# Minibinder variants against corrinoid adenosyltransferase

The target is corrinoid adenosyltransferase from Clostridiaceae.

Target sequence: MGIVTKTGDKGTTGTLGGERVLKSSPLIELNGQIDELNSSLGYLCSLIDEGAEFTRKKEITDFIRYIQNGLYNMGSEISSKYEVLRFNESHPKLLEEKIDELTSLMPEQTHFILFSGTRQATYTHVTRSLARRAERQYVRYLLEEEIETFPQSYMFLNRLSDYLFTLARYLNQELGGTEITTTAWK

Starting binder sequence: LQEQYDAKLQELLDNFAEQSIVFQKRGSIEEQQANRERFTARSQELVEQLHALLRAMGEQARREQ

Backbone model:
């Protein structure tokens, strides 16, 4: 996470050169949402740690810590205006591999579901929605900064929301949560 | 130009929404991989078009000064 100075108490911060920037600039909003997402992952780890044992528990909590470190590096890369690159193609690819791995351990899903089940699974969906919100803010930031090619850190964030959906399903399976099928209203 | 930008931005937002819906229905691992590539490529195309519109709007504003 980049440093936001207290000089922002006048509605500006000292984070950008040339002109003083309003406190709610796209950069500051993006970093704040990344930080919020990271905090949510921390709580998710606590929920999993305090819960019942299951085969891949440590592997999953270790990977969530990897994701948290990734988000820290994402904030650093963005704050440096990509002068220091932290991400390459292997990072979003690892998320894709983890999605595929967990998917292979579950029956095929054929229906839409409500976000239900264990507290670990339902909170994973909360974290997923925060990831999707941060992703939209990242796109807004890219548009405003005229960055035309998606950085690999953006690709990582894009894949993270898919990973969290898959993880929520896996946690329900392993922890005995019930996934409720949606119904259309008449 | 502004109307074109707003319409293209809505396409990008619709693409994000569709990606989430399609992913929830799942499919084979191969289908999931193909969908990720398709939606990413579409998002990249839309962002490039949005930047082109921003440049055109900037050029118009400078000519009117």
């Amino acid at each position: 996470m980049g440093i936001v100075t207290k000089t922002g108490d006048k509605g500006t911060t000292g984070t950008l050169g040339g002109e003083r920037v309003l406190k709610s600039s796209p950069l500051i909003e993006l970093n704040g949402q990344i930080d919020e997402l990271n905090s949510s992952l921390g709580y998710l780890c606590s929920l999993i740690d305090e819960g019942a044992e299951f085969t891949r528990k440590k592997e999953i909590t270790d990977f969530i810590r990897y994701i948290q470190n990734g988000l820290y590096n994402m904030g650093s890369e963005i704050s440096s205006k990509y002068e220091v690159l932290r991400f390459n193609e292997s990072h979003p690819k690892l998320l894709e591999e983890k999605i595929d791995e967990l998917t292979s351990l579950m029956p095929e899903q054929t229906h839409f579901i409500l976000f239900s089940g264990t507290r670990q699974a339902t909170y994973t969906h909360v974290t997923r929605s925060l990831a999707r919100r941060a992703e939209r803010q990242y796109v807004r930031y890219l548009l405003e900064e005229e960055i035309e090619t998606f950085p690999q850190s953006y690709m990582f964030l894009n894949r993270l929301s898919d990973y969290l959906f898959t993880l929520a399903r896996y946690l329900n399976q392993e922890l005995g949560g019930t996934e409720i099928t949606t119904t259309a209203w008449k | 130009l502004q109307e074109q930008y707003d319409a293209k931005l809505q396409e990008l937002l619709d693409n994000f929404a569709e990606q989430s819906i399609v992913f929830q229905k799942r499919g084979s691992i191969e289908e999931q991989q193909a969908n990720r590539e398709r939606f990413t490529a579409r998002s990249q195309e839309l962002v490039e078009q949005l930047h082109a519109l921003l440049r055109a709007m900037g050029e118009q504003a400078r000519r009117e000064q």

All structures and binding outcomes here are computed predictions, not measurements.

## R36F and L50F

Is R36F with L50F predicted to enhance affinity, reduce it or leave it alone?

To reduce it sharply. In the starting binder, Arg36 forms a salt bridge with target Asp100, and Leu50 rests against target Leu143. The variant cannot be placed reliably on the target, so its contacts are unknown and neither edit can be singled out.

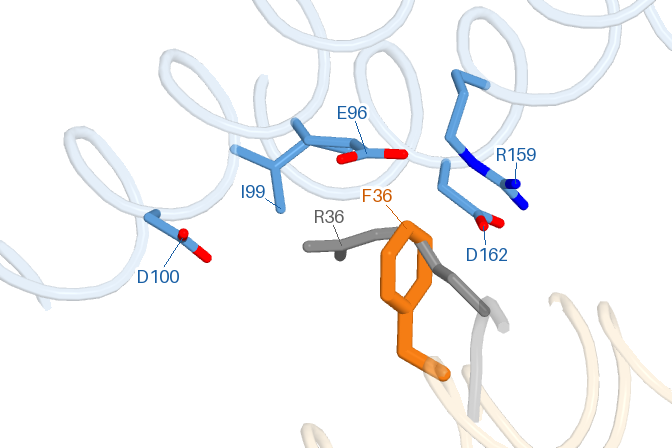
R36F near target Glu96, Asp100 and Arg159, with the old side chain gray, the new one orange and target residues blue. Throughout, dashed lines are the polar contacts of just the one model drawn; the text goes by what most predictions agree on, which may be fewer bonds.

## L50F

Is the binder expected to bind better with L50F alone?

No, far worse, again without a dependable bound structure. The site beside target Leu143 may suit leucine but lack room for a rigid ring. This edit could account for the previous loss, leaving the effect of R36F unknown.

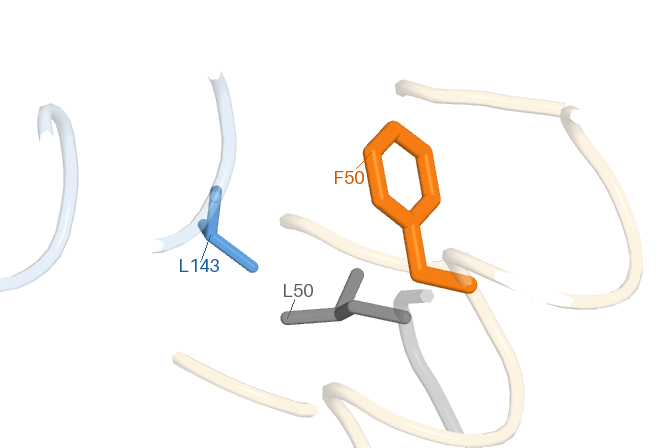
L50F beside target Leu143, with the variant laid onto the earlier design's pose.

## K25V and Q44R

With K25V and Q44R, would the modelled complex be more or less stable?

About equally stable. Binder Val25 meets target Phe112 as lysine does. Binder Arg44 stays against target Phe150 but loses glutamine's hydrogen bonds to the backbone of target Glu148 and Phe150, which suggests they are dispensable.

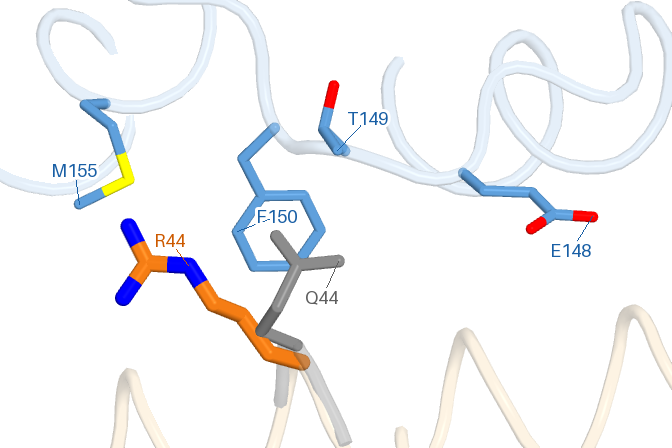
Q44R near target Glu148, Phe150 and Met155.

## Q33K and H51F

Do Q33K and H51F leave predicted binding unchanged?

Yes, essentially. On the binder's second helix, position 33 loses its hydrogen bond to target Asp100, and positions 44 and 51 lose theirs to the target backbone. Binder Phe51 still covers target Leu143 and Glu146 through Glu148, so packing may matter more here than polar bonds.

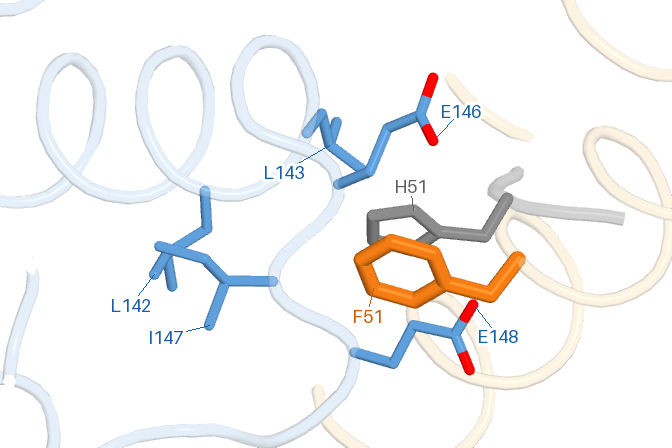
H51F among target Leu142, Leu143, Glu146, Ile147 and Glu148.

## Q24R and K25R

Is computed binding enhanced by Q24R with K25R?

No, it is essentially unaltered. Binder Arg24 keeps the backbone hydrogen bond to target Gln109 and trades target Phe112 for Phe115, while binder Arg25 stays on target Phe112. Arginine's long stem can probably lie against these rings much as the original side chains do.

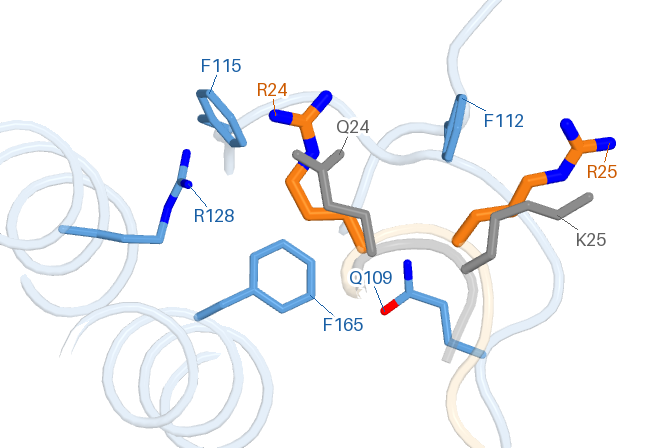
Q24R and K25R near target Gln109, Phe112, Phe115 and Phe165.

## R26G

Does R26G come out as affinity-enhancing, affinity-reducing or affinity-neutral in the prediction?

Strongly affinity-enhancing, and this variant replaces the start as the current lead. In the binder's loop, Arg26 hydrogen-bonds to target Thr103 and Thr166 but sits near positively charged target Arg169. Glycine makes almost no contact, yet neighbouring binder Gly27 gains a backbone-to-backbone hydrogen bond with target Gln109.

Removing bulk plausibly lets the loop settle. Charge relief alone is a weaker explanation, since earlier variants lose the approach to target Arg169 without benefit.

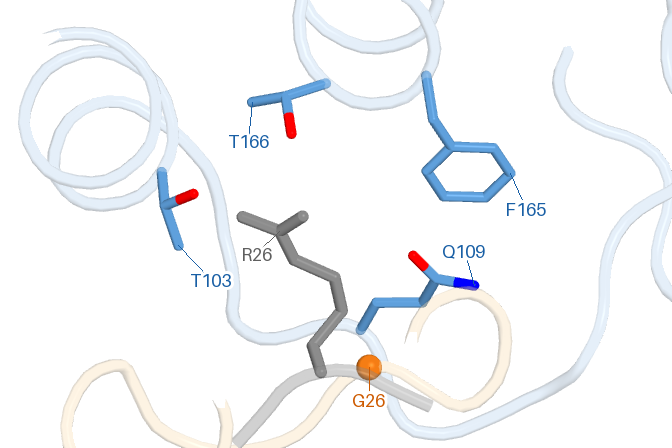
R26G near target Thr103, Gln109, Phe165 and Thr166.

## R55K

Does the binder bind better in the model with R55K?

No, about the same. Binder Arg55 forms a salt bridge with target Glu148, whereas lysine finds no lasting partner. That bridge appears to contribute little.

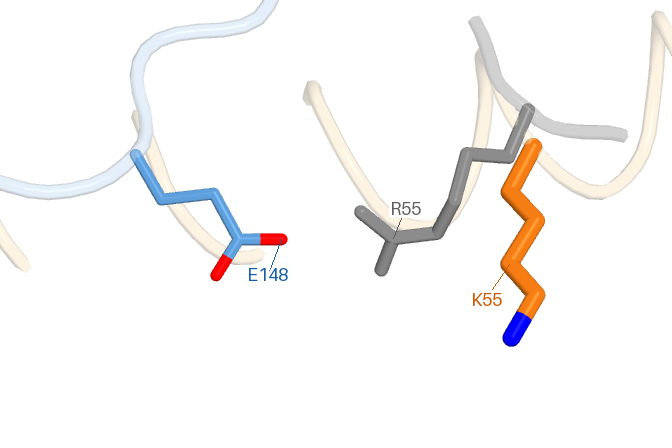
R55K near target Glu148.

## G26T and Q33K

If G26T and Q33K go in, is the predicted complex more or less stable?

About equally stable. Binder Thr26, like glycine, only grazes target Gln109, and the backbone bond from binder Gly27 survives, so a small residue seems sufficient. Binder Lys33 again gives up the hydrogen bond to target Asp100 at no evident cost.

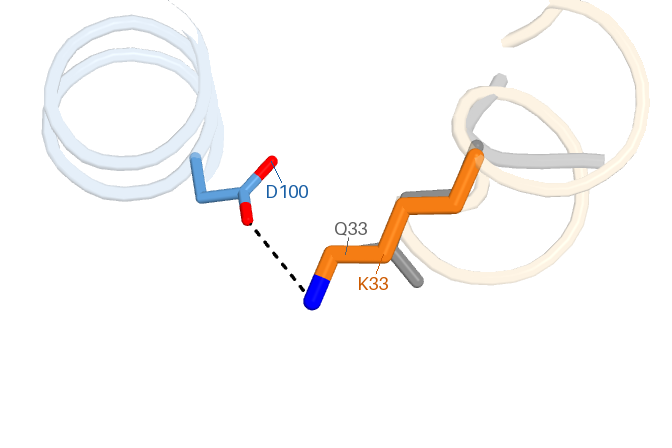
Q33K near target Asp100.

## Q2R and Q24Y

Do Q2R and Q24Y leave modelled binding unchanged?

No, it goes down. Binder position 2 has no steady target contact before or after, which points toward Q24Y without proving it. Binder Tyr24 loses contact with target Phe115 but gains packing and a hydrogen bond with target Arg128. These contacts do not clearly explain the decline.

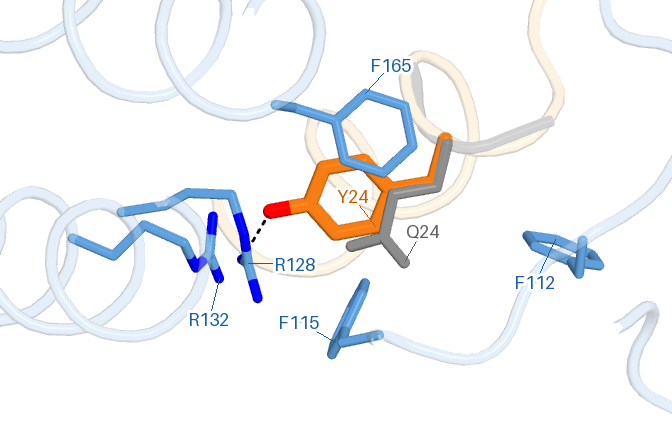
Q24Y among target Phe112, Phe115, Arg128 and Phe165.

## K25L and G26Y

Is predicted binding enhanced by K25L with G26Y?

No, it is diminished. Binder Leu25 keeps target Phe112 and adds His111, while binder Tyr26 only brushes target Gln109. The backbone bond from binder Gly27 disappears. This fits the idea that bulk at position 26 unsettles the loop, though the two edits are not separated.

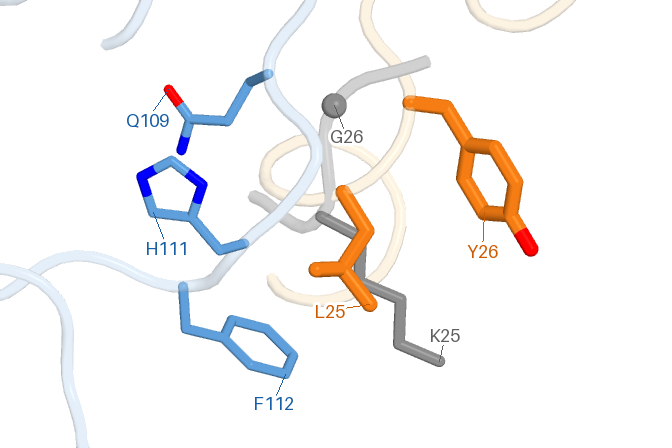
K25L and G26Y near target Gln109, His111 and Phe112.

## L9F and F16M

Is L9F with F16M expected to raise affinity, lower it or be neutral?

To raise it greatly, and both edits join R26G in the current lead. On the binder's first helix, Leu9 scarcely reaches target Leu143, whereas Phe9 lies against both it and target Arg140. Binder Met16 keeps phenylalanine's contact with target Val139 and exchanges target Tyr154 for Glu135 and Arg136. Binder Leu12 and Leu13 also gain contacts.

A larger ring and a flexible methionine may together seat this helix more snugly, but neither earns the credit alone.

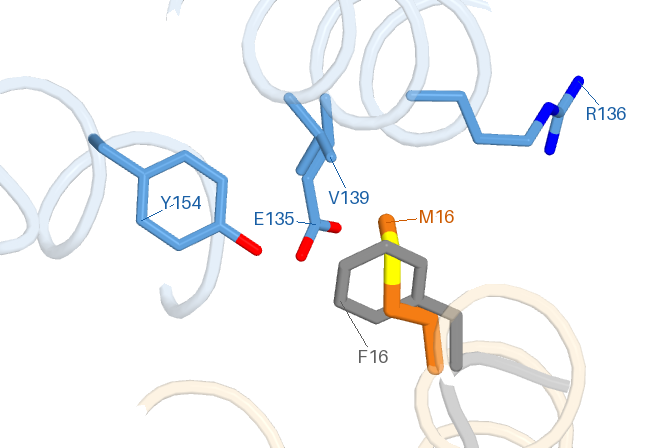
F16M near target Glu135, Arg136, Val139 and Tyr154.

## S43I and V47L

Is the binder predicted to bind better with S43I and V47L?

Yes, better, and both edits enter the current lead. These second-helix positions keep touching target Phe150, while binder Ile43 adds target Tyr154 and binder Leu47 swaps target Glu148 for Leu143. Fuller hydrophobic packing by the pair probably outweighs binder Gln44's lost hydrogen bonds to the target backbone.

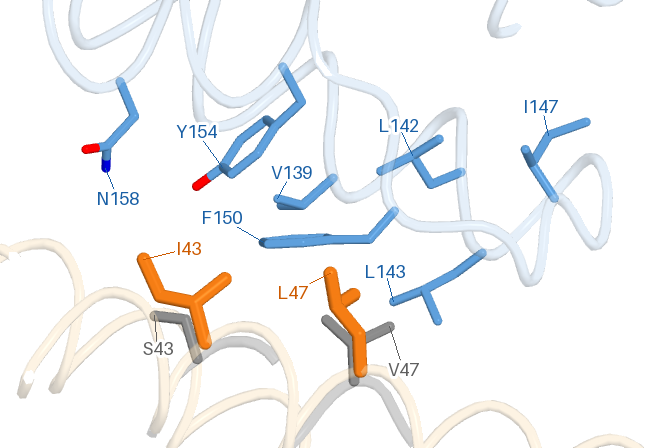
S43I and V47L near target Leu143, Phe150 and Tyr154.

## D6E

Would D6E make the computed complex more or less stable?

Neither: it is about equally stable. Aspartate and glutamate carry the same charge, and neither holds a target contact from this spot on the binder's first helix.

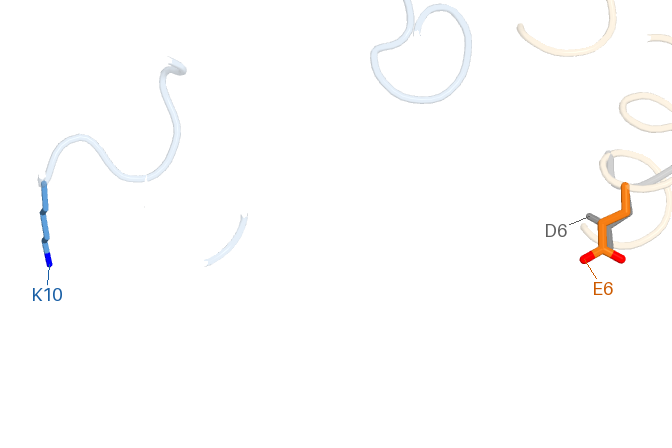
D6E with target Lys10.

## S28E and L50R

Do S28E and L50R leave expected binding unchanged?

No, it falls steeply. Binder loop position 28 only skims target Glu108 either way. Binder Arg50 still touches target Leu143 and adds a hydrogen bond to its backbone, but contacts shift elsewhere, and binder Ser20 loses its bond to target Arg132.

Taken with L50F, this suggests that position 50 tolerates larger residues poorly. Repulsion between binder Glu28 and target Glu108 could also contribute.

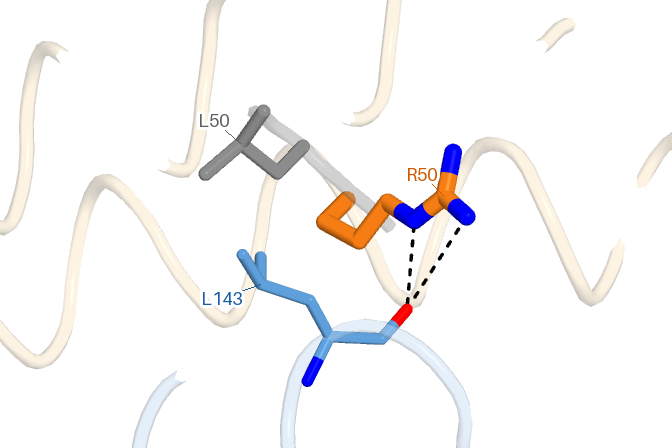
L50R beside target Leu143.

## G27Y and R36N

Is modelled binding enhanced by G27Y with R36N?

No, it is greatly diminished. Binder Tyr27 loses glycine's backbone bond with target Gln109. Binder Asn36 hydrogen-bonds to target Arg159 but lacks arginine's salt bridge to target Asp100 and its contact with target Glu96. Either edit, or both, could be responsible.

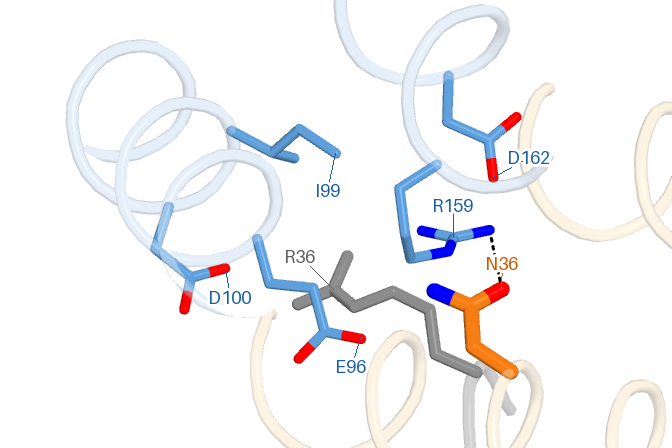
R36N near target Glu96, Asp100 and Arg159.

## What this target wants from a binder

The best design overall carries L9F, F16M, R26G, S43I and V47L, and its predicted binding is far better than the start's.

Final sequence: LQEQYDAKFQELLDNMAEQSIVFQKGGSIEEQQANRERFTARIQELLEQLHALLRAMGEQARREQ

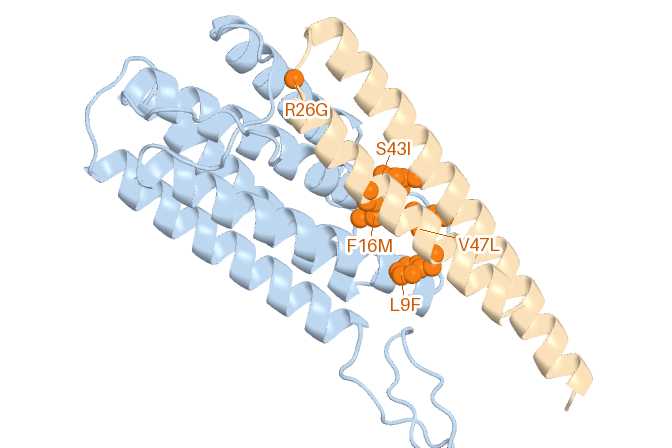
The final complex, with the target pale blue, the binder pale orange and side chains that differ from the start as orange spheres.

The predictions favor hydrophobic coverage of target Val139, Leu143, Phe150 and Tyr154. The binder supplies this with Phe9 and Met16 on its first helix and Ile43, Leu47 and Leu50 on its second. Binder Phe23, never varied, lies against target Ile99 and Phe165.

In the binder's loop, they favor a small residue at 26, glycine or apparently threonine, with Gly27 bonding to the backbone of target Gln109. Binder Arg36 is reasonable to keep opposite target Asp100, although no variant isolates its role. Binder positions 6, 25, 33, 44, 51 and 55 each accept a substitution with little predicted effect, as does 24 with arginine.

The clearest thing to avoid is phenylalanine at binder position 50, along with arginine at 26. On the less certain evidence of paired edits, the predictions also disfavor arginine at 50 and tyrosine at 24, 26 or 27.